A helical protein surface poses a mixed chemical problem: nonpolar side chains lie beside hydroxyls, amides and charges, and a partner must cover the former while replacing the water that it strips from the latter. Here the surface belongs to a spore coat protein from Alicyclobacillaceae, and the partner is a nanobody. None of these nanobodies has been made or assayed, so every structure and binding effect is a prediction.

Target sequence: MQSHMQQLSHKELGYMADSLTNESILIKECLTLAQQTQIPAVHQLGTELAERHMQHYTHLISVLEQHQQMAPTQPQ

Starting nanobody: QVQLQESGGGLVQAGGSLRLSCAASGSISSFAVMGWYRQAPGKLRELVALIFSNGHTIYADSVKGRFTISRDNAKNTVYLQMNSLKAEDTAVYYCNALRESDGRHYSYWGQGTQVTVSS

The predicted pose of the binder on its target:
């Protein structure tokens, strides 16, 4: 077996696009949680969760960009 | 060493506008995400707006429709256009940038710029 970076399948691309949407929603929801509370521990949790989902979002972008660089079809 | 420098803060009347800038220095030409946080006296720091390397933006509900984050990649600078300012927007605004490498994130912070909204 060759050791190659594999292209993402159509199904995998769909999962990743769905995951980006979900992470964006979770960032917004965690920001809302942090902003609406008067309890410092809940504010800190909401902020930390938003930041973790932000990091997940950036990682998903990185993987998708690698797949775009490996796209099997290009105009030419 | 990455350094972030905010500018554009000041005193403004309610309903007015300000534009904040955050310029990055050092050898880093891009970041995975940049954003703005703010902290008012006696309150906890809150995340205000984010812009990701793909151009996607996210805003806190309290500023949505009034604030716009934008990025000039050539200058490694992020802007926050703040319109229809309210007294509740009074805070120190901090620029934040995240660099992603191999699943690890490195966070960089500016020193902050004061925004004061008077009625």
């Amino acid at each position: 077996m060759q050791s190659h970076m594999q292209q993402l399948s159509h199904k995998e691309l769909g999962y990743m696009a769905d995951s980006l949407t979900n992470e964006s929603i979770l960032i917004k929801e965690c920001l809302t949680l942090a902003q609406q509370t008067q309890i410092p521990a809940v504010h800190q949790l909401g902020t930390e969760l938003a930041e973790r989902h932000m990091q997940h979002y950036t990682h998903l972008i990185s993987v998708l960009e690698q797949h775009q660089q490996m796209a099997p079809t290009q105009p030419q | 060493q990455v350094q972030l420098q905010e500018s554009g803060g000041g005193l403004v009347q309610a309903g007015g506008s300000l534009r904040l800038s955050c310029a990055a220095s050092g050898s880093i030409s891009s970041f995975a995400v940049m954003g703005w946080y703010r902290q008012a006296p006696g309150k906890l720091r809150e995340l205000v707006a984010l812009i990701f390397s793909n151009g996607h933006t996210i805003y806190a509900d309290s500023v949505k429709g009034r604030f716009t984050i934008s990025r000039d990649n050539a200058k490694n600078t992020v802007y926050l256009q703040m319109n229809s300012l309210k007294a509740e927007d009074t805070a120190v605004y901090y620029c934040n940038a995240l660099r992603e490498s191999d699943g690890r994130h490195y966070s960089y912070w500016g020193q902050g710029t004061q925004v004061t909204v008077s009625s």

Numbering runs sequentially along each chain and follows no antibody scheme. At the outset, the nanobody's CDR2 loop lies across target S24, I27, K28, M54, Y57, T58 and I61. CDR1 and CDR3 also reach target M54 and T58, while the framework meets the stretch from L31 to E51. Every substitution is in the nanobody, and each mutant is compared with the template, the best design so far.

H56G removes a CDR2 imidazole that hydrogen-bonds to target S24 and rests against Y57. Predicted affinity falls sharply, and the calculation finds no reliable placement for the nanobody. Glycine can supply neither contact and may also loosen the loop.

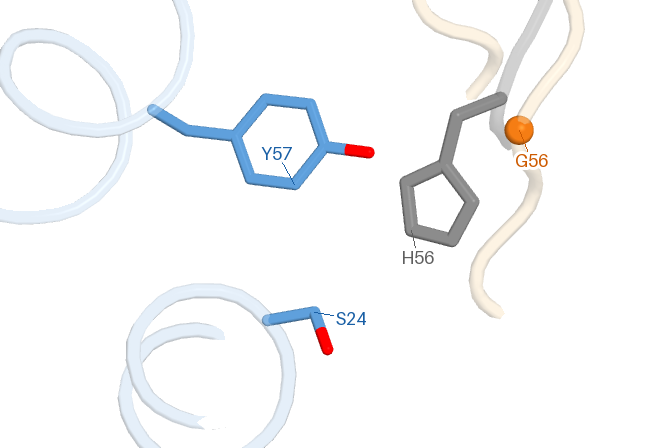
H56G beside target S24 and Y57, with the old side chain in gray, the new one in orange and target residues in blue. Throughout, dashed lines are the polar contacts of just the one model drawn; the text goes by what most predictions agree on, which may be fewer bonds.

N54F replaces a small CDR2 amide lying against target I61. The result is a large predicted loss. The phenyl ring reaches target L20, I61, L64 and M70, but nanobody F52 leaves target M54 and T58, and nanobody H56 trades its bond to S24 for one to Y57. The new nonpolar contacts seem to come at the expense of the loop's seating.

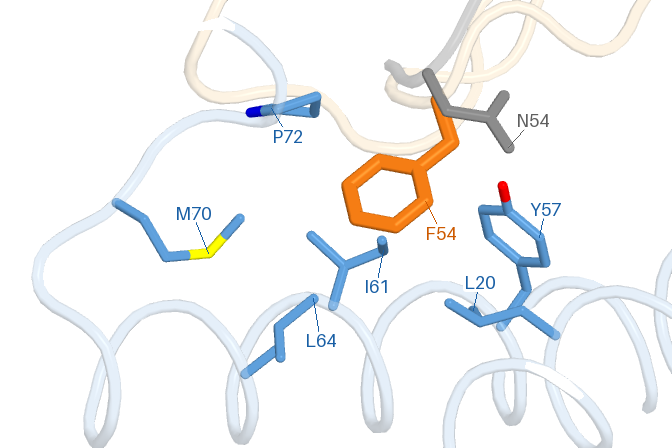
N54F near target L20, I61, L64 and M70, with the old binder overlaid on the new pose.

F52Y adds a hydroxyl to the CDR2 ring that sits among target M54, Y57, T58 and I61. This is strongly disfavored by the calculation, which yields no trustworthy pose. An enclosed ring may have little room for a polar extension.

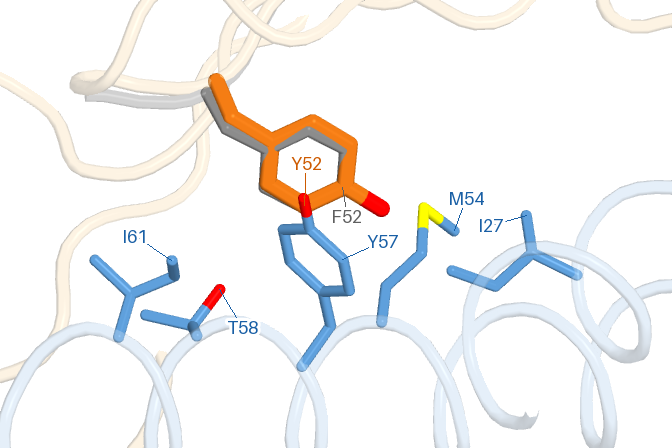
F52Y among target M54, Y57, T58 and I61.

S53R+N54D alters two CDR2 neighbors, a serine that only grazes target I61 and E65 and the asparagine against I61. Predicted affinity rises. The arginine forms a salt bridge with target E65, while the aspartate keeps the I61 contact and both touches and hydrogen-bonds to Y57. Each finds a plausible polar partner, although their contributions cannot be separated. This mutant becomes the template.

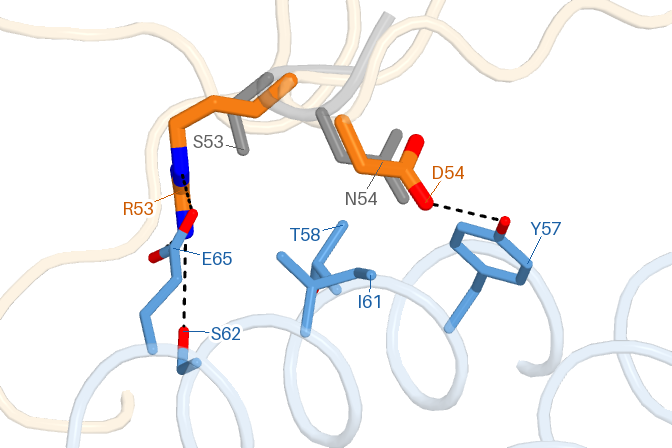
S53R+N54D beside target Y57, I61 and E65.

L50A+R53S shortens the CDR2 leucine that touches target M54 and removes the arginine paired with E65. Predicted affinity decreases steeply, and no dependable pose emerges. Lost nonpolar contact, the lost charge pair or both could be responsible.

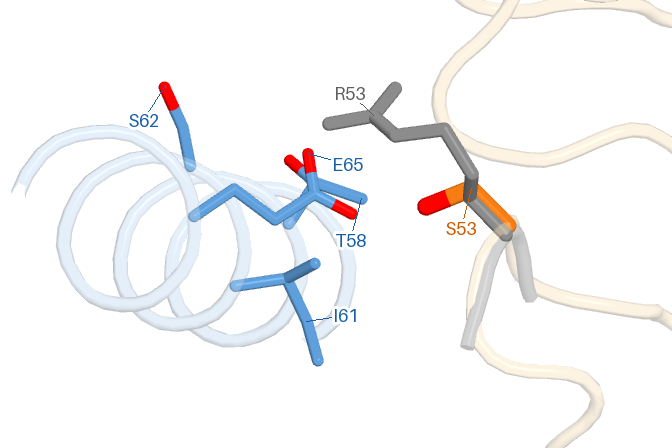
R53S near target I61, S62 and E65.

A32S puts a hydroxyl on the CDR1 methyl group that meets target T58. The outcome is a predicted loss. The nanobody shifts, its serine bonds to target E51, and CDR3 gives up hydrogen bonds to target T58, H59 and S62. The new bond apparently fails to repay that rearrangement.

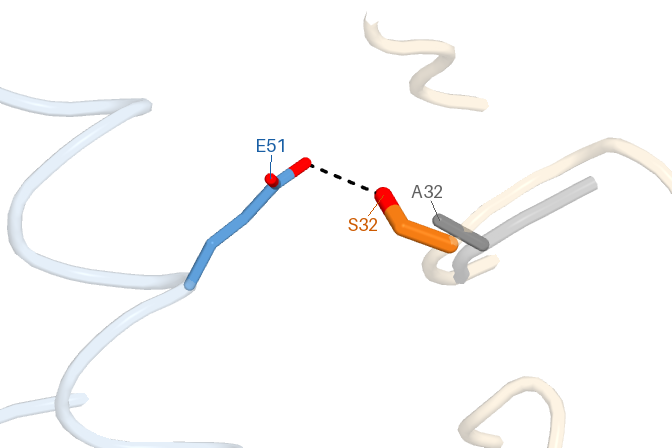
A32S and target E51, with the old binder overlaid on the new pose.

F52Y is now made in the template carrying R53 and D54, where the phenylalanine contacts target M54, Y57 and T58. Predicted affinity again falls sharply, with no convincing placement of the nanobody. The neighboring polar contacts do not appear to make the hydroxyl easier to accommodate.

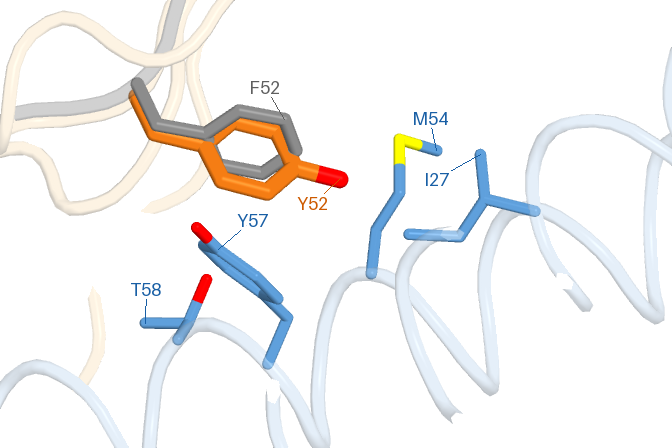
F52Y beside target I27, M54, Y57 and T58.

I58M exchanges a branched CDR2 side chain, lying on target S24 and I27, for a longer and more flexible one. The calculation strongly disfavors it. Methionine keeps both contacts and adds target K28, and the nearby backbone bonds to K28 as well. However, the hydrogen bonds from nanobody H56 to target S24 and from nanobody E100 to target H59 disappear. Isoleucine's rigid shape may hold the loop better, but the contacts hardly explain so large an effect.

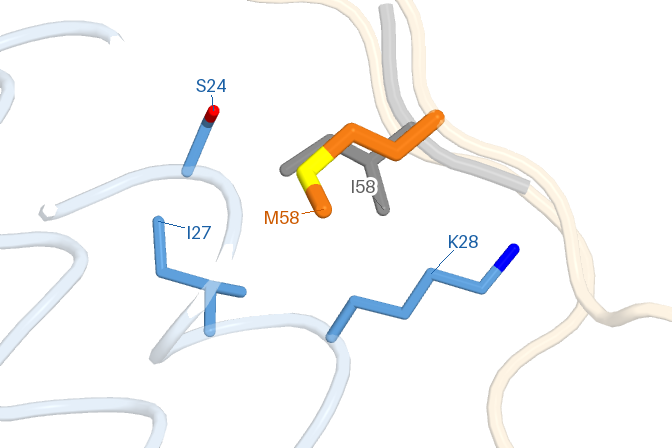
I58M against target S24, I27 and K28.

L50F puts an aromatic ring in place of the leucine touching target M54. It brings a predicted gain. The ring meets the same methionine, and the framework adds contacts: nanobody L44 reaches target P40, and nanobody D61 bonds to target T32 and Q35. The bond from nanobody E100 to target H59 is lost. A broad ring probably covers the polarizable thioether more fully and may help seat the framework. The template now carries L50F+S53R+N54D.

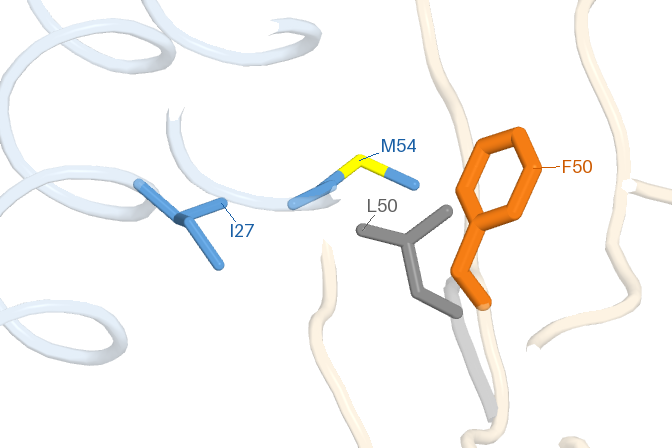
L50F beside target I27 and M54.

F52L+R53E replaces the ring on target M54, Y57 and T58 and reverses the charge that pairs with E65. A large predicted loss follows. The leucine sits toward target S24, I27 and Y57, the glutamate lies near the like charge of E65, and nanobody V33 and L44 lose contacts. Repulsion and altered packing probably both contribute.

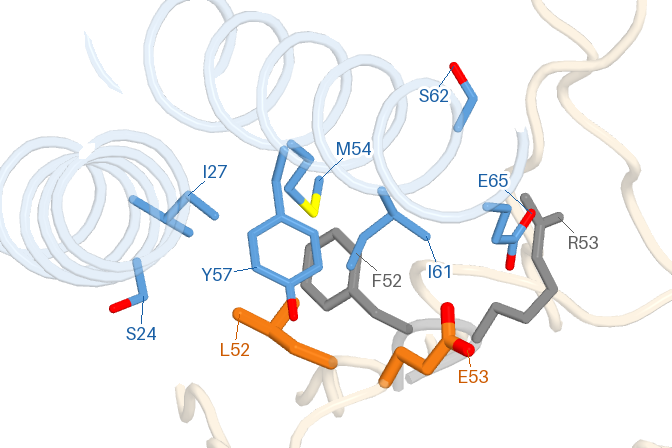
F52L+R53E near target S24, I27, Y57 and E65.

F52Y is next combined with the template's F50, so that the ring on target M54, Y57 and T58 has an aromatic neighbor. Predicted affinity decreases greatly. This time a pose is obtained, in which tyrosine keeps all three contacts and bonds to the backbone of target M54. Nanobody D54 loses its packing against target Y57, and nanobody H56 its packing against S24. Across three backgrounds, the hydroxyl seems to cost more in fit or desolvation than it returns.

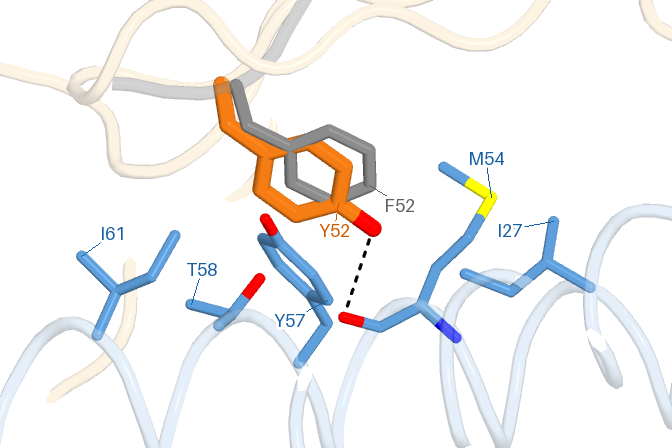
F52Y among target M54, Y57, T58 and I61.

F50H+G103Y changes the ring on target M54 and a CDR3 glycine that scarcely reaches target H59. Predicted affinity falls. Histidine still touches the methionine, and tyrosine meets target M1 and H59. A smaller, polar ring may suit methionine less well, though the loss of glycine's backbone freedom could also matter.

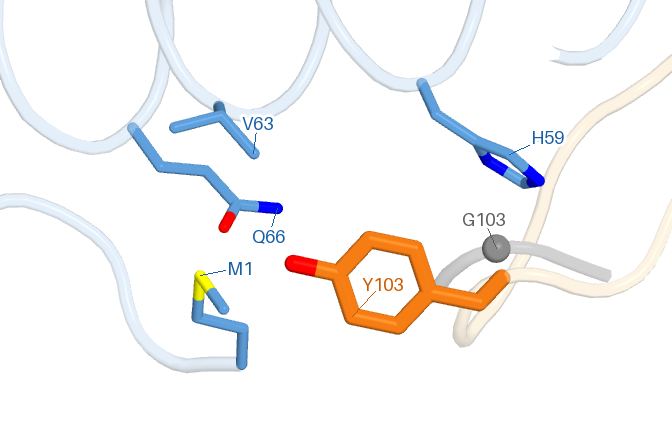
G103Y near target M1 and H59.

D54L+E100I removes two carboxylates, one in CDR2 that bonds to target Y57 and touches I61, and one in CDR3 that bonds to S62. The pair is heavily disfavored by the calculation. Leucine touches target I61 and bonds to Y57 only through its backbone, while isoleucine meets T58, H59 and S62. Nanobody V33 and F52 leave target T58, and nanobody H56 loses its bond to S24. Nonpolar contact seems a poor exchange for directional bonds here, but neither substitution can be blamed alone.

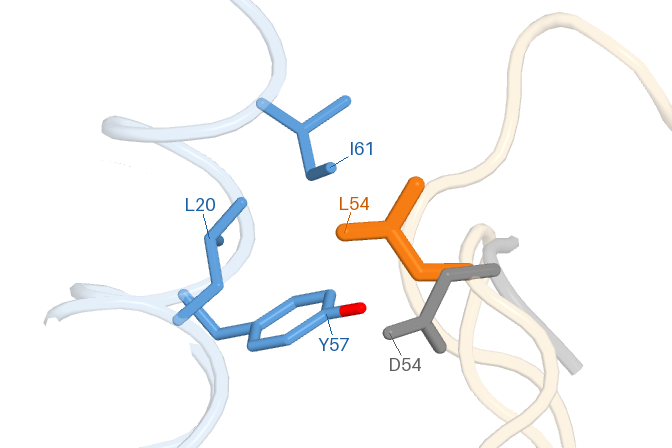
D54L near target L20, Y57 and I61, with the old binder overlaid on the new pose.

A32G deletes the methyl group resting on target T58. The predicted loss is large. Glycine hardly reaches the threonine, and nanobody H105 loses its hydrogen bonds to target T58 and the Q55 backbone. Taken with A32S, this suggests that a small nonpolar group here helps keep CDR3 in position.

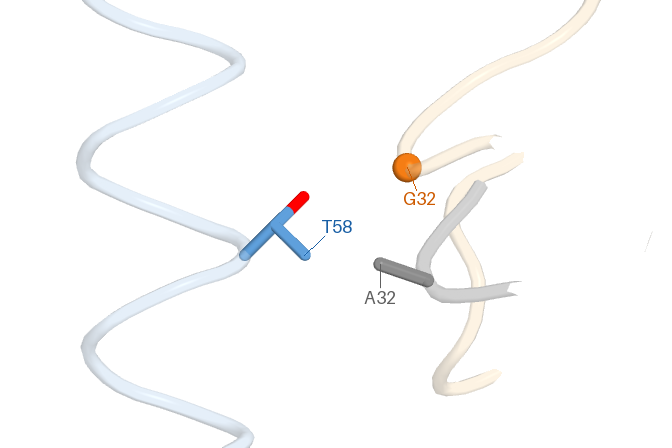
A32G beside target T58.

H56N+E100S shortens the histidine that bonds to target S24 and touches Y57 and P75, along with the glutamate bonded to S62. Predicted affinity falls steeply. The nanobody moves, bringing asparagine to target M54 and T58 and leaving serine only faintly in contact with target Q44, T47 and E51. Removing two widely separated anchors probably lets the interface slip.

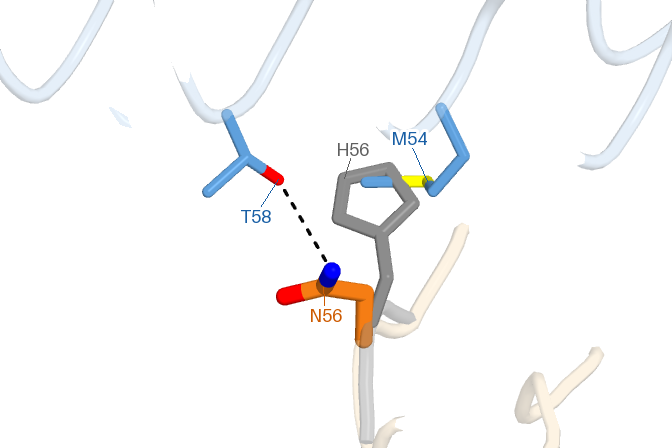
H56N near target M54 and T58, with the old binder overlaid on the new pose.

D54T places a branched alcohol where aspartate bonds to target Y57 and lies against Y57 and I61. Predicted affinity decreases. Threonine retains only the I61 contact, and nanobody H56 no longer packs against target S24. The missing bond to the phenol is a likely contributor.

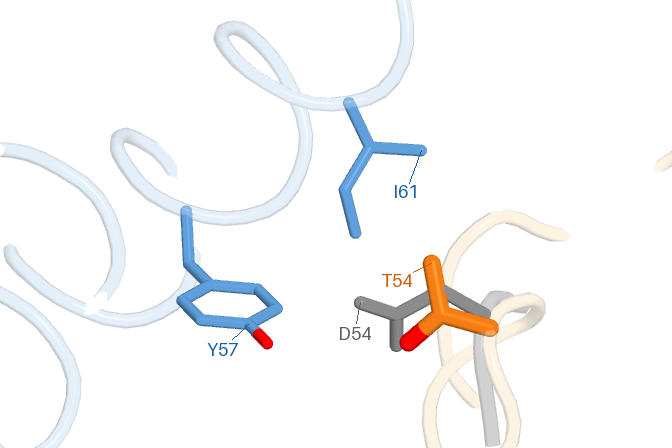
D54T beside target Y57 and I61.

D54E lengthens that same aspartate, on target Y57 and I61, by one methylene. This too gives a predicted loss. Glutamate keeps the hydrogen bond and the I61 contact, but its packing against Y57 is lost, as is that of nanobody H56 against target S24. Charge and a hydrogen bond are thus not enough, and aspartate's short reach probably matters.

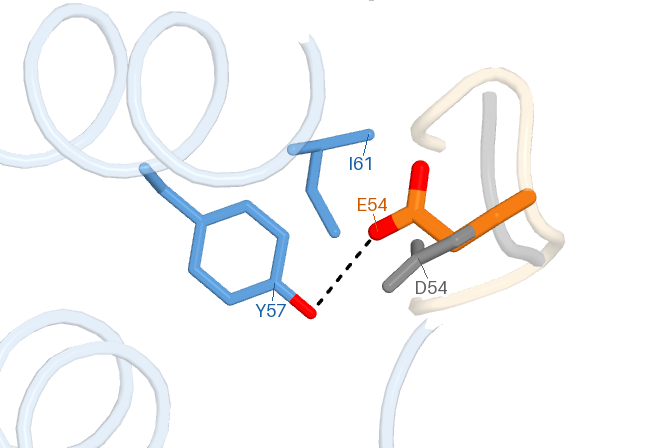
D54E beside target Y57 and I61.

F52L+G103Y changes the ring on target M54, Y57 and T58 together with the glycine at the edge of H59. The calculation disfavors the mutant. Leucine again moves toward target S24, I27 and Y57, tyrosine finds no lasting partner, and the backbone bond from nanobody R45 to target H43 breaks. Both F52L mutants leave target M54 and T58 untouched by this position, which suggests that leucine cannot do the ring's job, although it is never tried alone.

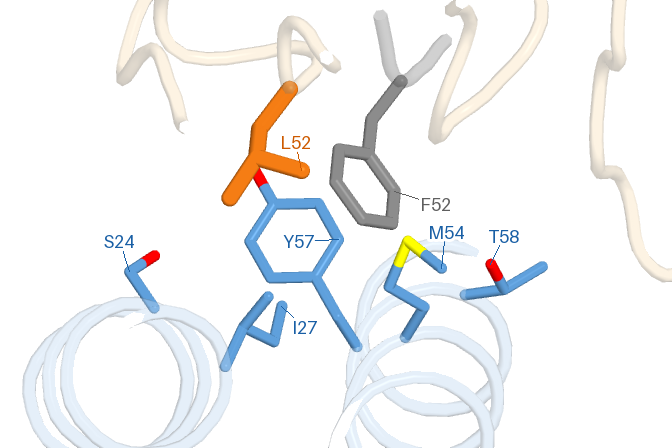
F52L among target S24, I27, M54, Y57 and T58.

R53L+D102L replaces the arginine paired with target E65 and a CDR3 aspartate that just brushes H59. Predicted affinity decreases markedly. Nanobody L53 rests on target I61, while L102 makes no stable contact. CDR1 moves toward target Y57, and nanobody V33 and F52 both leave M54. Loss of the salt bridge is a plausible cause, with the share of D102L unresolved.

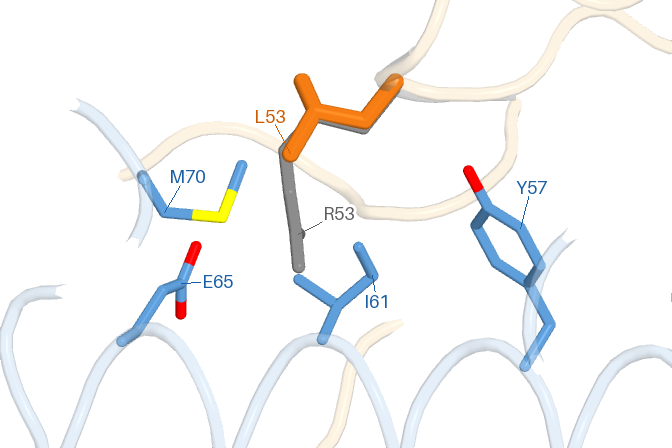
R53L near target Y57, I61 and E65.

The best design overall is the template carrying L50F+S53R+N54D. It shows a large predicted gain over the starting nanobody, and its interface is modelled with confidence.

Final nanobody: QVQLQESGGGLVQAGGSLRLSCAASGSISSFAVMGWYRQAPGKLRELVAFIFRDGHTIYADSVKGRFTISRDNAKNTVYLQMNSLKAEDTAVYYCNALRESDGRHYSYWGQGTQVTVSS

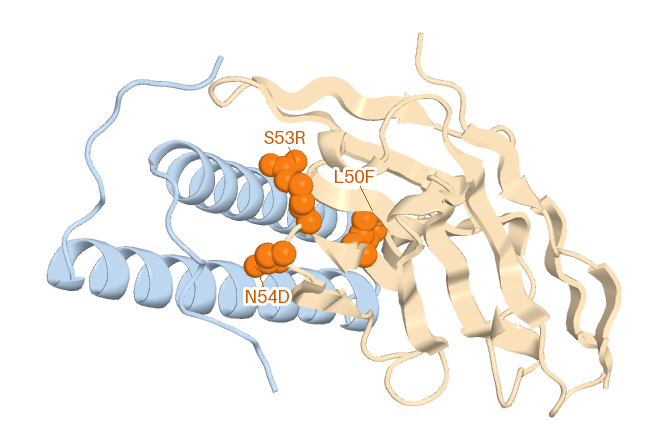
The whole final complex, with the target in pale blue, the binder in pale orange and side chains that differ from the start as orange spheres.

The predictions favor a closely fitted nonpolar center over target M54, Y57 and T58, supplied by phenylalanines at nanobody positions 50 and 52, with V33 and the small methyl of A32 alongside. Around it they favor polar groups of the right reach: histidine at 56 for target S24 and Y57, a short carboxylate at 54 for Y57, and arginine at 53 for E65, although that arginine is never varied alone. Branched isoleucine is preferred to methionine at 58, against target I27. The best design also holds target Q55, T58 and S62 through nanobody H105 and E100, and target T32, Q35, H43 and E51 through framework hydrogen bonds.

The calculation disfavors a hydroxyl at nanobody position 52 or 32 and glycine at 32 or 56. It also disfavors the mutants that put an acid opposite target E65 or trade the surrounding charges for nonpolar bulk. On this surface, an added contact seems to be worth little if it unseats those already in place.